Biochemist: The target is a Mor transcription activator domain-containing protein from Vibrio: MHNQVTINEVNKKLSSINTKKLPERIQFLIDLVGLNDTYLFVSACSGKKLYIPKNPERSKLRKIVSQHALNIISQHFSGEIIEVPKVENFHRLIRNLIIFDWIEQGRTNGEISHAFELSYRQVVNIKKEHHENTLGITS

The starting nanobody, numbered sequentially along its chain, is: QLQLVESGGGLVQAGGSLRLSCTASGSSDAMGWFRQGPGKEREFVASIHWRRSTTFYVDSVKGRFTISRDNAKNTLYLQMNSLKSEDTAVYYCAAGESLNDGDFDHWGKGTRVTVSS

This is the structural model for those sequences.
């Protein structure tokens, strides 16, 4: 992921992401176990095909998510192999929130493009999104 | 502020049935039931995600309790069958963002259920 998406930035930004911009499969997981436990699950198992055992005590998730989240996942997906979404879905949104902070600080398109390894057009598009957010236009 | 009002508690003999209701003044993503027995900590019983219709139950009530909703009445139900003395508790309706017990942040005042043997 981008060099600006550190664990400290994840901890600061996760609660602020617009979850409606995440893939439906991630939104479903959030509805089951909440945002934080979904991020922990997706981060630990990103892009893997994961077997969900019937007994939650045998799950690879046991020390990764909360006990209640583990029980919900095990009940819902019992005995299935699921494809875990990629964590980059979260990190891309967090990256944009960091860029919004840089925009508020007055950083130029060139500075942002260089630091985040994005094209100038990508930076312009992210700036448009930030402007729309400040006006309350995005849903 | 979201308001939750429980009803339907009472005294029932072991093996009997009871249906709890909870009317909500607004919408939430998920609702659930918790209970607190004499001298015990409040524990999770069941939850349902309003849009997903996905349910989750604690193991001790599976097959005996059914959580459901009536969208037209904005009302949550808990159908409790085959009641046991250990089901005696104050039952609380709760609302939150997910099925996860840590995501419930709105609570009713509770309704008492007593199961006599």
């Amino acid at each position: 992921m981008h060099n600006q998406v550190t664990i400290n930035e994840v901890n600061k930004k996760l609660s602020s992401i617009n979850t409606k911009k995440l893939p439906e499969r991630i939104q479903f997981l959030i509805d089951l176990v909440g945002l934080n436990d979904t991020y922990l699950f997706v981060s630990a198992c990103s892009g893997k095909k994961l077997y969900i055992p019937k007994n939650p005590e045998r799950s690879k998730l046991r020390k990764i998510v909360s006990q209640h989240a583990l029980n919900i996942i095990s009940q819902h997906f019992s005995g299935e192999i699921i494809e875990v979404p990629k964590v980059e879905n979260f990190h891309r949104l967090i990256r944009n929130l960091i860029i919004f902070d840089w925009i508020e600080q007055g950083r130029t398109n060139g500075e942002i493009s260089h630091a985040f390894e994005l094209s100038y057009r990508q930076v312009v598009n992210i700036k448009k999104e930030h402007h729309e957010n400040t006006l309350g236009i995005t849903s | 502020q979201l308001q939750l009002v429980e009803s339907g508690g009472g005294l029932v003999q072991a093996g009997g049935s009871l249906r709890l209701s909870c009317t909500a003044s607004g919408s939430s993503d998920a609702m659930g039931w918790f209970r607190q027995g004499p001298g015990k900590e409040r524990e999770f019983v069941a939850s349902i995600h309003w849009r997903r219709s996905t349910t989750f139950y604690v193991d001790s009530v599976k097959g005996r309790f059914t959580i459901s909703r009536d969208n037209a009445k904005n009302t949550l139900y808990l159908q409790m069958n085959s009641l046991k003395s250990e089901d005696t508790a104050v039952y609380y309706c709760a609302a939150g963002e997910s099925l996860n017990d840590g995501d419930f942040d709105h609570w009713g005042k509770g309704t008492r259920v007593t199961v006599s043997s």

Structural biologist: All structures and outcomes here are computed rather than measured, with each effect judged at the predicted interface.

Biochemist: What does E97R do in the nanobody?

Structural biologist: E97 only grazes the target's D31. With the edit, predicted binding is improved, and this mutant becomes the working design. Arginine makes no more contact, so the benefit may come from replacing a negative charge with a positive one near that aspartate.

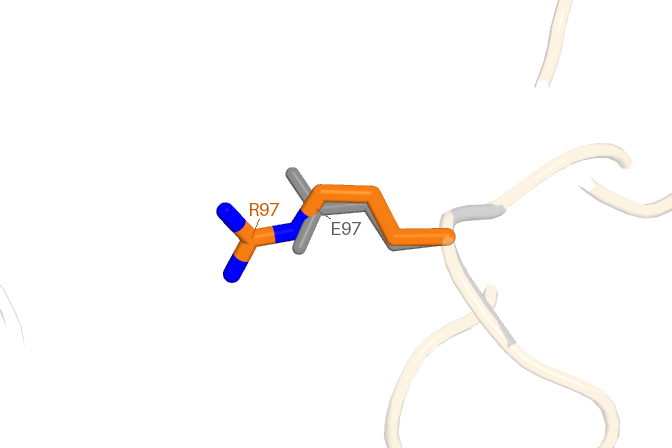
E97R, with no target residue near enough to draw; close-ups show old side chains in gray, new ones in orange and target residues in blue. Each close-up shows one of several predicted models, with close polar atoms joined by dashes; only those that persist from model to model count as bonds in the text.

Biochemist: And T54I with D101L?

Structural biologist: T54 rests against target L32, while D101 lies against target H68 and hydrogen-bonds to it through the backbone. Computed binding goes up, so both edits stay. I54 reaches target F28, L32 and H76. L101 still meets H68 without the hydrogen bond, and the nanobody's L99 and N100 lose backbone bonds to target L32. Better hydrophobic coverage may outweigh those losses, though neither edit can be credited alone.

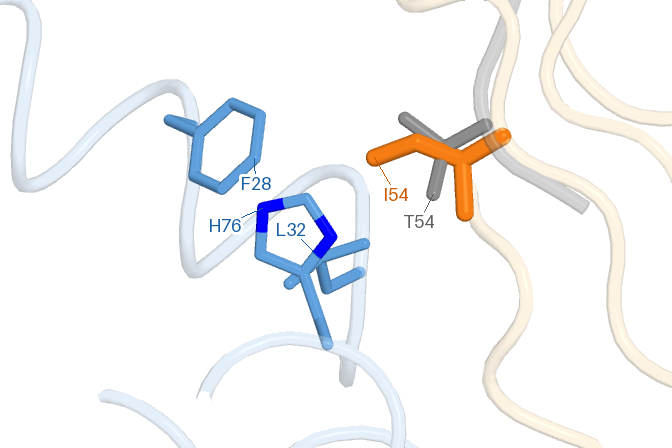
T54I beside target F28, L32 and H76.

Biochemist: What about W50I?

Structural biologist: W50 has no consistent contact with the target. Predicted affinity increases, and the edit joins the working design. Isoleucine has no lasting contact either, but the backbone bond between nanobody L99 and target L32 returns, suggesting an indirect effect on how the loops sit.

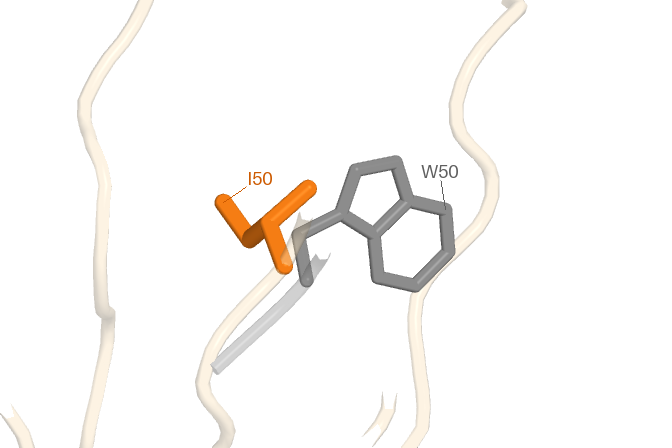
W50I, with no target residue within drawing range.

Biochemist: How does N100W fare?

Structural biologist: N100 sits against target V33 and hydrogen-bonds to its backbone and to target D37. Predicted binding is greatly reduced, so asparagine stays. The mutant cannot be placed reliably on the target. Tryptophan is probably too bulky and cannot reproduce the small amide's hydrogen bonds.

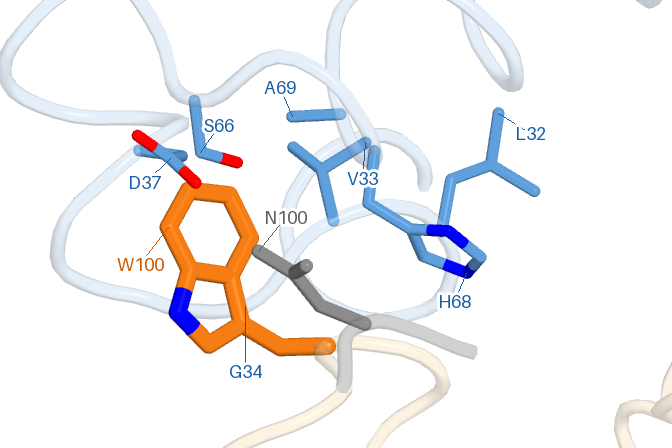
N100W overlaid on the earlier pose, near target V33, G34, D37 and H68.

Biochemist: And R52K?

Structural biologist: R52 forms salt bridges with target E24 and D31 and lies against F28 and D31. Computed binding drops sharply, and the edit is set aside. Lysine only brushes F28 and D31, and nanobody R51 loses its own bridge to D31. Charge alone seems insufficient: arginine's broad, flat tip can span two acids in a way lysine's amine cannot easily match.

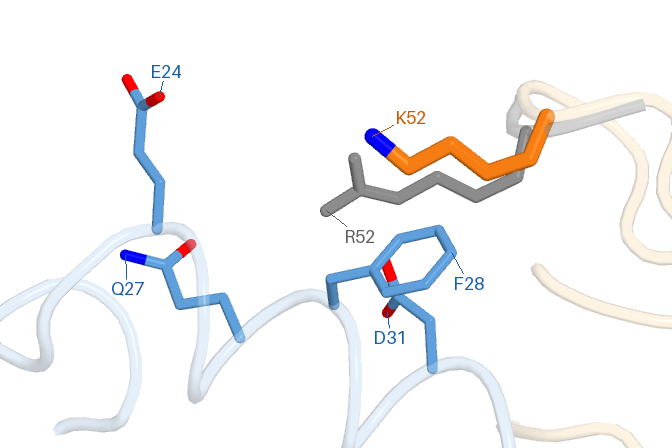
R52K with target E24, Q27, F28 and D31.

Biochemist: What happens with I54L and R97K together?

Structural biologist: I54 touches target F28, L32 and H76, while R97 skims target D31. The pair is computed to be unfavorable and is not kept. Leucine retains the same partners, lysine has no stable contact, and nanobody N100 and L101 even gain backbone hydrogen bonds. The contacts don't explain the decline.

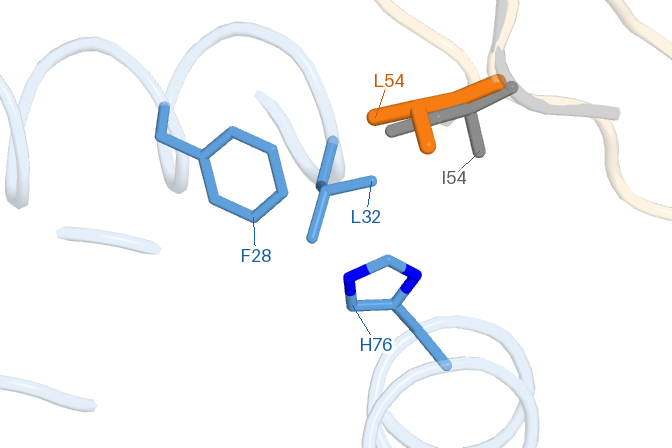
I54L against target F28, L32 and H76.

Biochemist: And F56L with R97A?

Structural biologist: F56 spreads across H68, N71, I72 and Q75 on a target helix, and R97 has just its glancing contact with target D31. Predicted affinity decreases steeply, so the working design stands. L56 reaches only I72, A97 has no steady partner, and nanobody T55 loses its backbone bond to target Q75. Leucine may be too small to cover the helix, although R97A could contribute too.

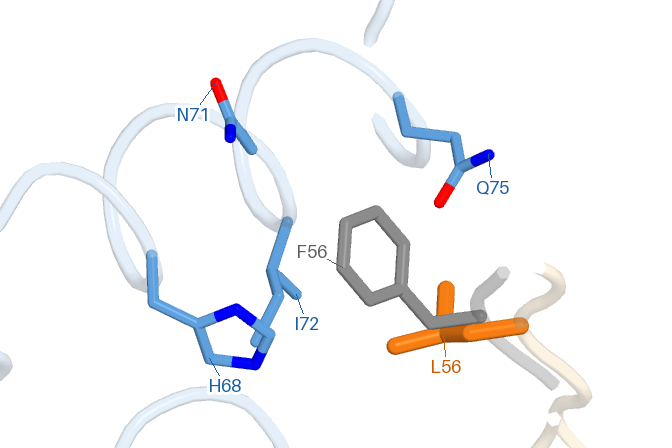
F56L facing target H68, N71, I72 and Q75.

Biochemist: What does L99Y do?

Structural biologist: L99 nestles against target L32 and I72, while its backbone hydrogen-bonds to target H68 and the backbones of D31 and L32. The edit is predicted to diminish binding severely, and leucine remains. No dependable bound arrangement emerges. A larger, more polar ring probably fits this hydrophobic spot poorly and disturbs the backbone pairing.

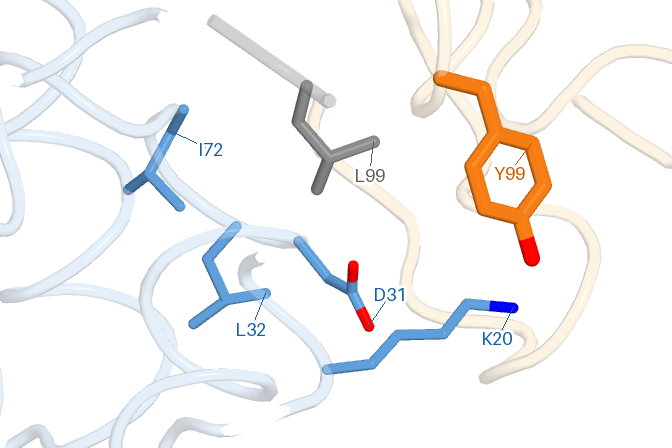
L99Y superimposed on the earlier pose, with target K20, D31, L32 and I72.

Biochemist: How about F56Y?

Structural biologist: The phenylalanine again starts against target H68, N71, I72 and Q75. Predicted binding is reduced, so it stays. Tyrosine touches the same residues, leaving no clear explanation, though its hydroxyl may be costly to shield from water.

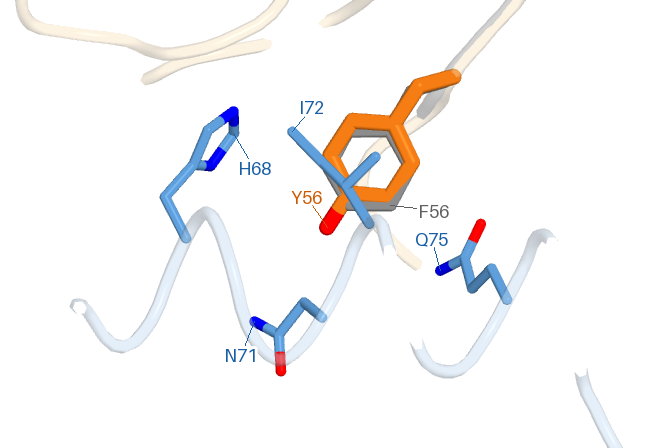
F56Y alongside target H68, N71, I72 and Q75.

Biochemist: And T55E?

Structural biologist: T55 hydrogen-bonds to target Q75 through its backbone. Predicted binding is essentially unchanged, and the working design keeps threonine. Glutamate makes the same bond, presumably because that bond doesn't depend on the side chain.

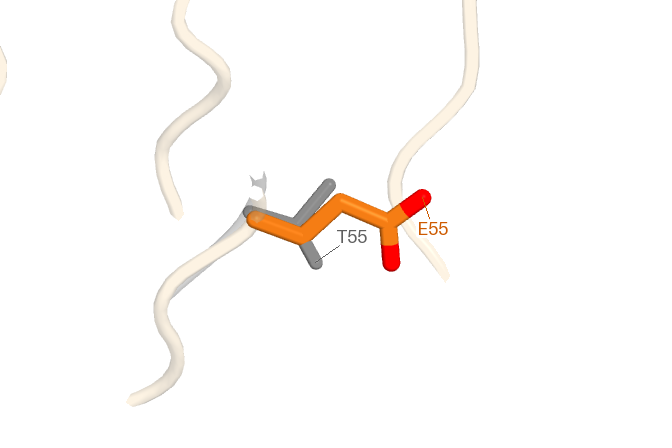
T55E, with no target residue close enough to show.

Biochemist: What about D103K?

Structural biologist: D103 makes only faint contact with target G34. Computed binding falls a long way, and the edit is dropped. The mutant's placement is uncertain, and so faint a contact doesn't explain the loss. The aspartate might help shape its own loop, which a charge reversal could upset.

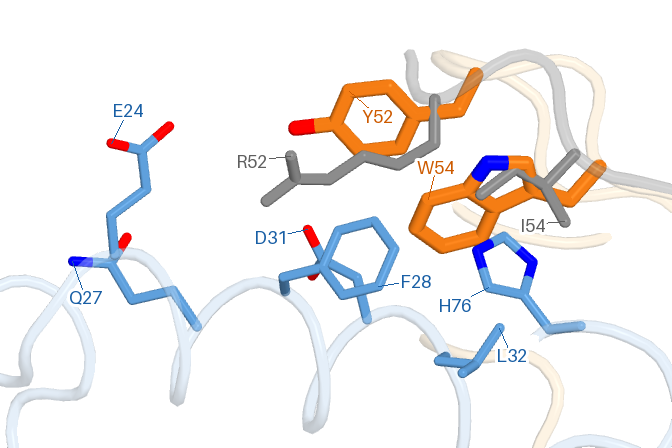
D103K laid over the earlier pose, near target G34.

Biochemist: And R51L?

Structural biologist: R51 forms a salt bridge with target D31. Predicted affinity decreases, so arginine is retained. Leucine finds no lasting partner, and the missing charge pair is the likely cost.

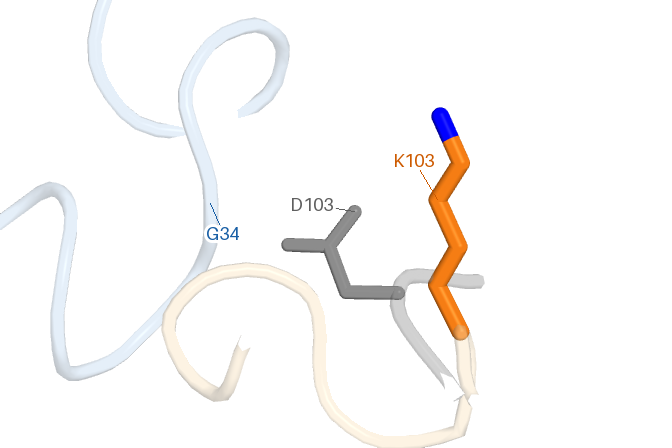

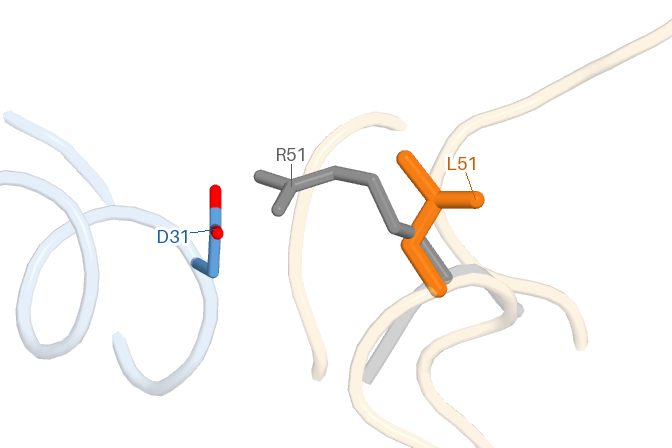

R51L next to target D31.

Biochemist: What comes of H49A with I54T?

Structural biologist: H49 leans on target D31, and I54 covers target F28, L32 and H76. Together the edits are computed to be strongly unfavorable, and neither is kept. Alanine hardly reaches D31, and threonine touches only L32. Nanobody R52 loses its hold on D31, although R51 gains a bridge to target E24. The smaller side chains may leave this loop poorly supported, but their effects can't be separated.

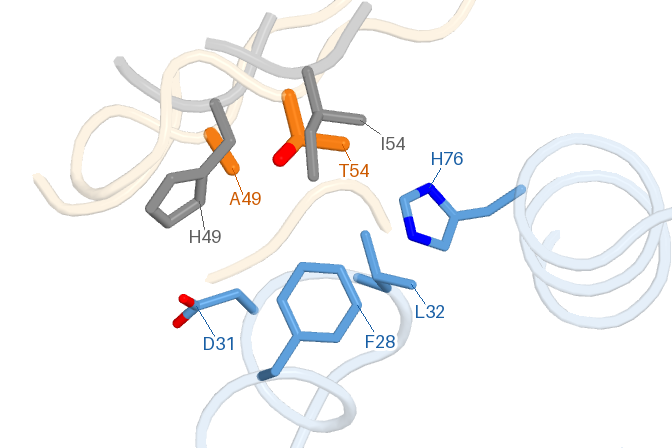
H49A and I54T with target F28, D31, L32 and H76.

Biochemist: And R52H with R97N?

Structural biologist: R52 bridges target E24 and D31 beside F28, while R97 just grazes D31. Computed binding goes down dramatically, leaving the working design as it is. There is no trustworthy complex to inspect. Histidine, shorter and mostly neutral, probably cannot sustain the bridges, though R97N may also matter.

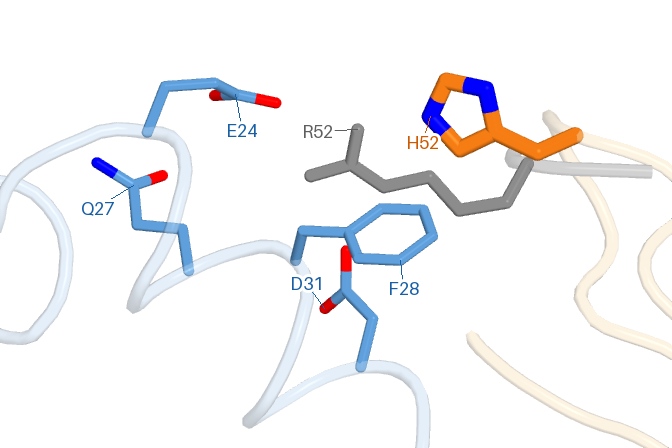
R52H placed on the earlier pose, with target E24, Q27, F28 and D31.

Biochemist: How do L101P and G102N fare?

Structural biologist: L101 rests on target H68, and G102 has no regular contact. The pair is predicted to boost binding, and both edits are kept. Proline stays against H68, and asparagine lightly touches it. Nanobody N100 regains its backbone bond to target L32, while nanobody F44 and F56 leave H68 and S98 loses its bond to target G34. Adding proline and removing glycine may stiffen the loop in a useful shape, but neither edit is isolated.

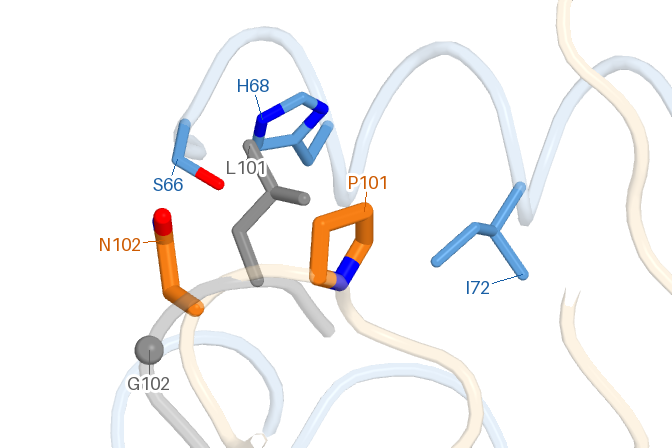
L101P and G102N near target S66, H68 and I72.

Biochemist: Which design is best overall?

Structural biologist: The one carrying W50I, T54I, E97R, D101P and G102N relative to the start. Its predicted binding is greatly improved, and its interface is modelled with confidence. Its sequence is: QLQLVESGGGLVQAGGSLRLSCTASGSSDAMGWFRQGPGKEREFVASIHIRRSITFYVDSVKGRFTISRDNAKNTLYLQMNSLKSEDTAVYYCAAGRSLNPNDFDHWGKGTRVTVSS

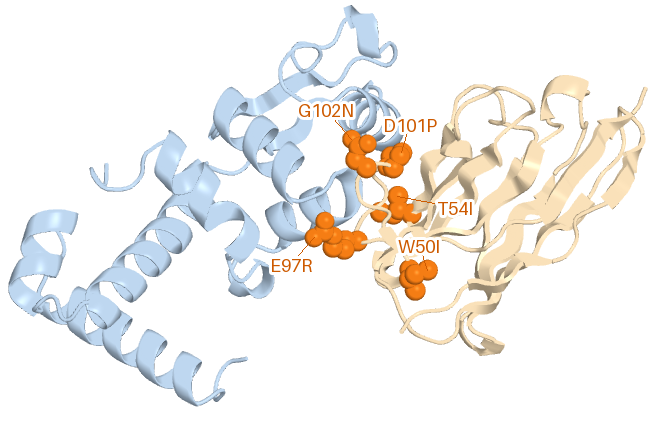
The whole final complex, with the target pale blue, the nanobody pale orange and side chains that differ from the start as orange spheres.

Biochemist: So what does this target want from a binder?

Structural biologist: The predictions favor arginines at binder positions 51 and 52 to meet target D31, with R52 also reaching target E24 and binder H49 adding a hydrogen bond to D31. They favor hydrophobic side chains alongside: isoleucine at 54 over target F28, L32 and H76, phenylalanine at 56 against the helix around target I72, and leucine at 99 on target L32 and I72. Binder residues 99 and 100 pair with the target's backbone, and 100 suits a small amide that reaches target D37, followed by proline and asparagine.

They disfavor bulky rings at binder positions 99 and 100, a ring hydroxyl at 56, a charge reversal at 103, and replacing R52, even with lysine.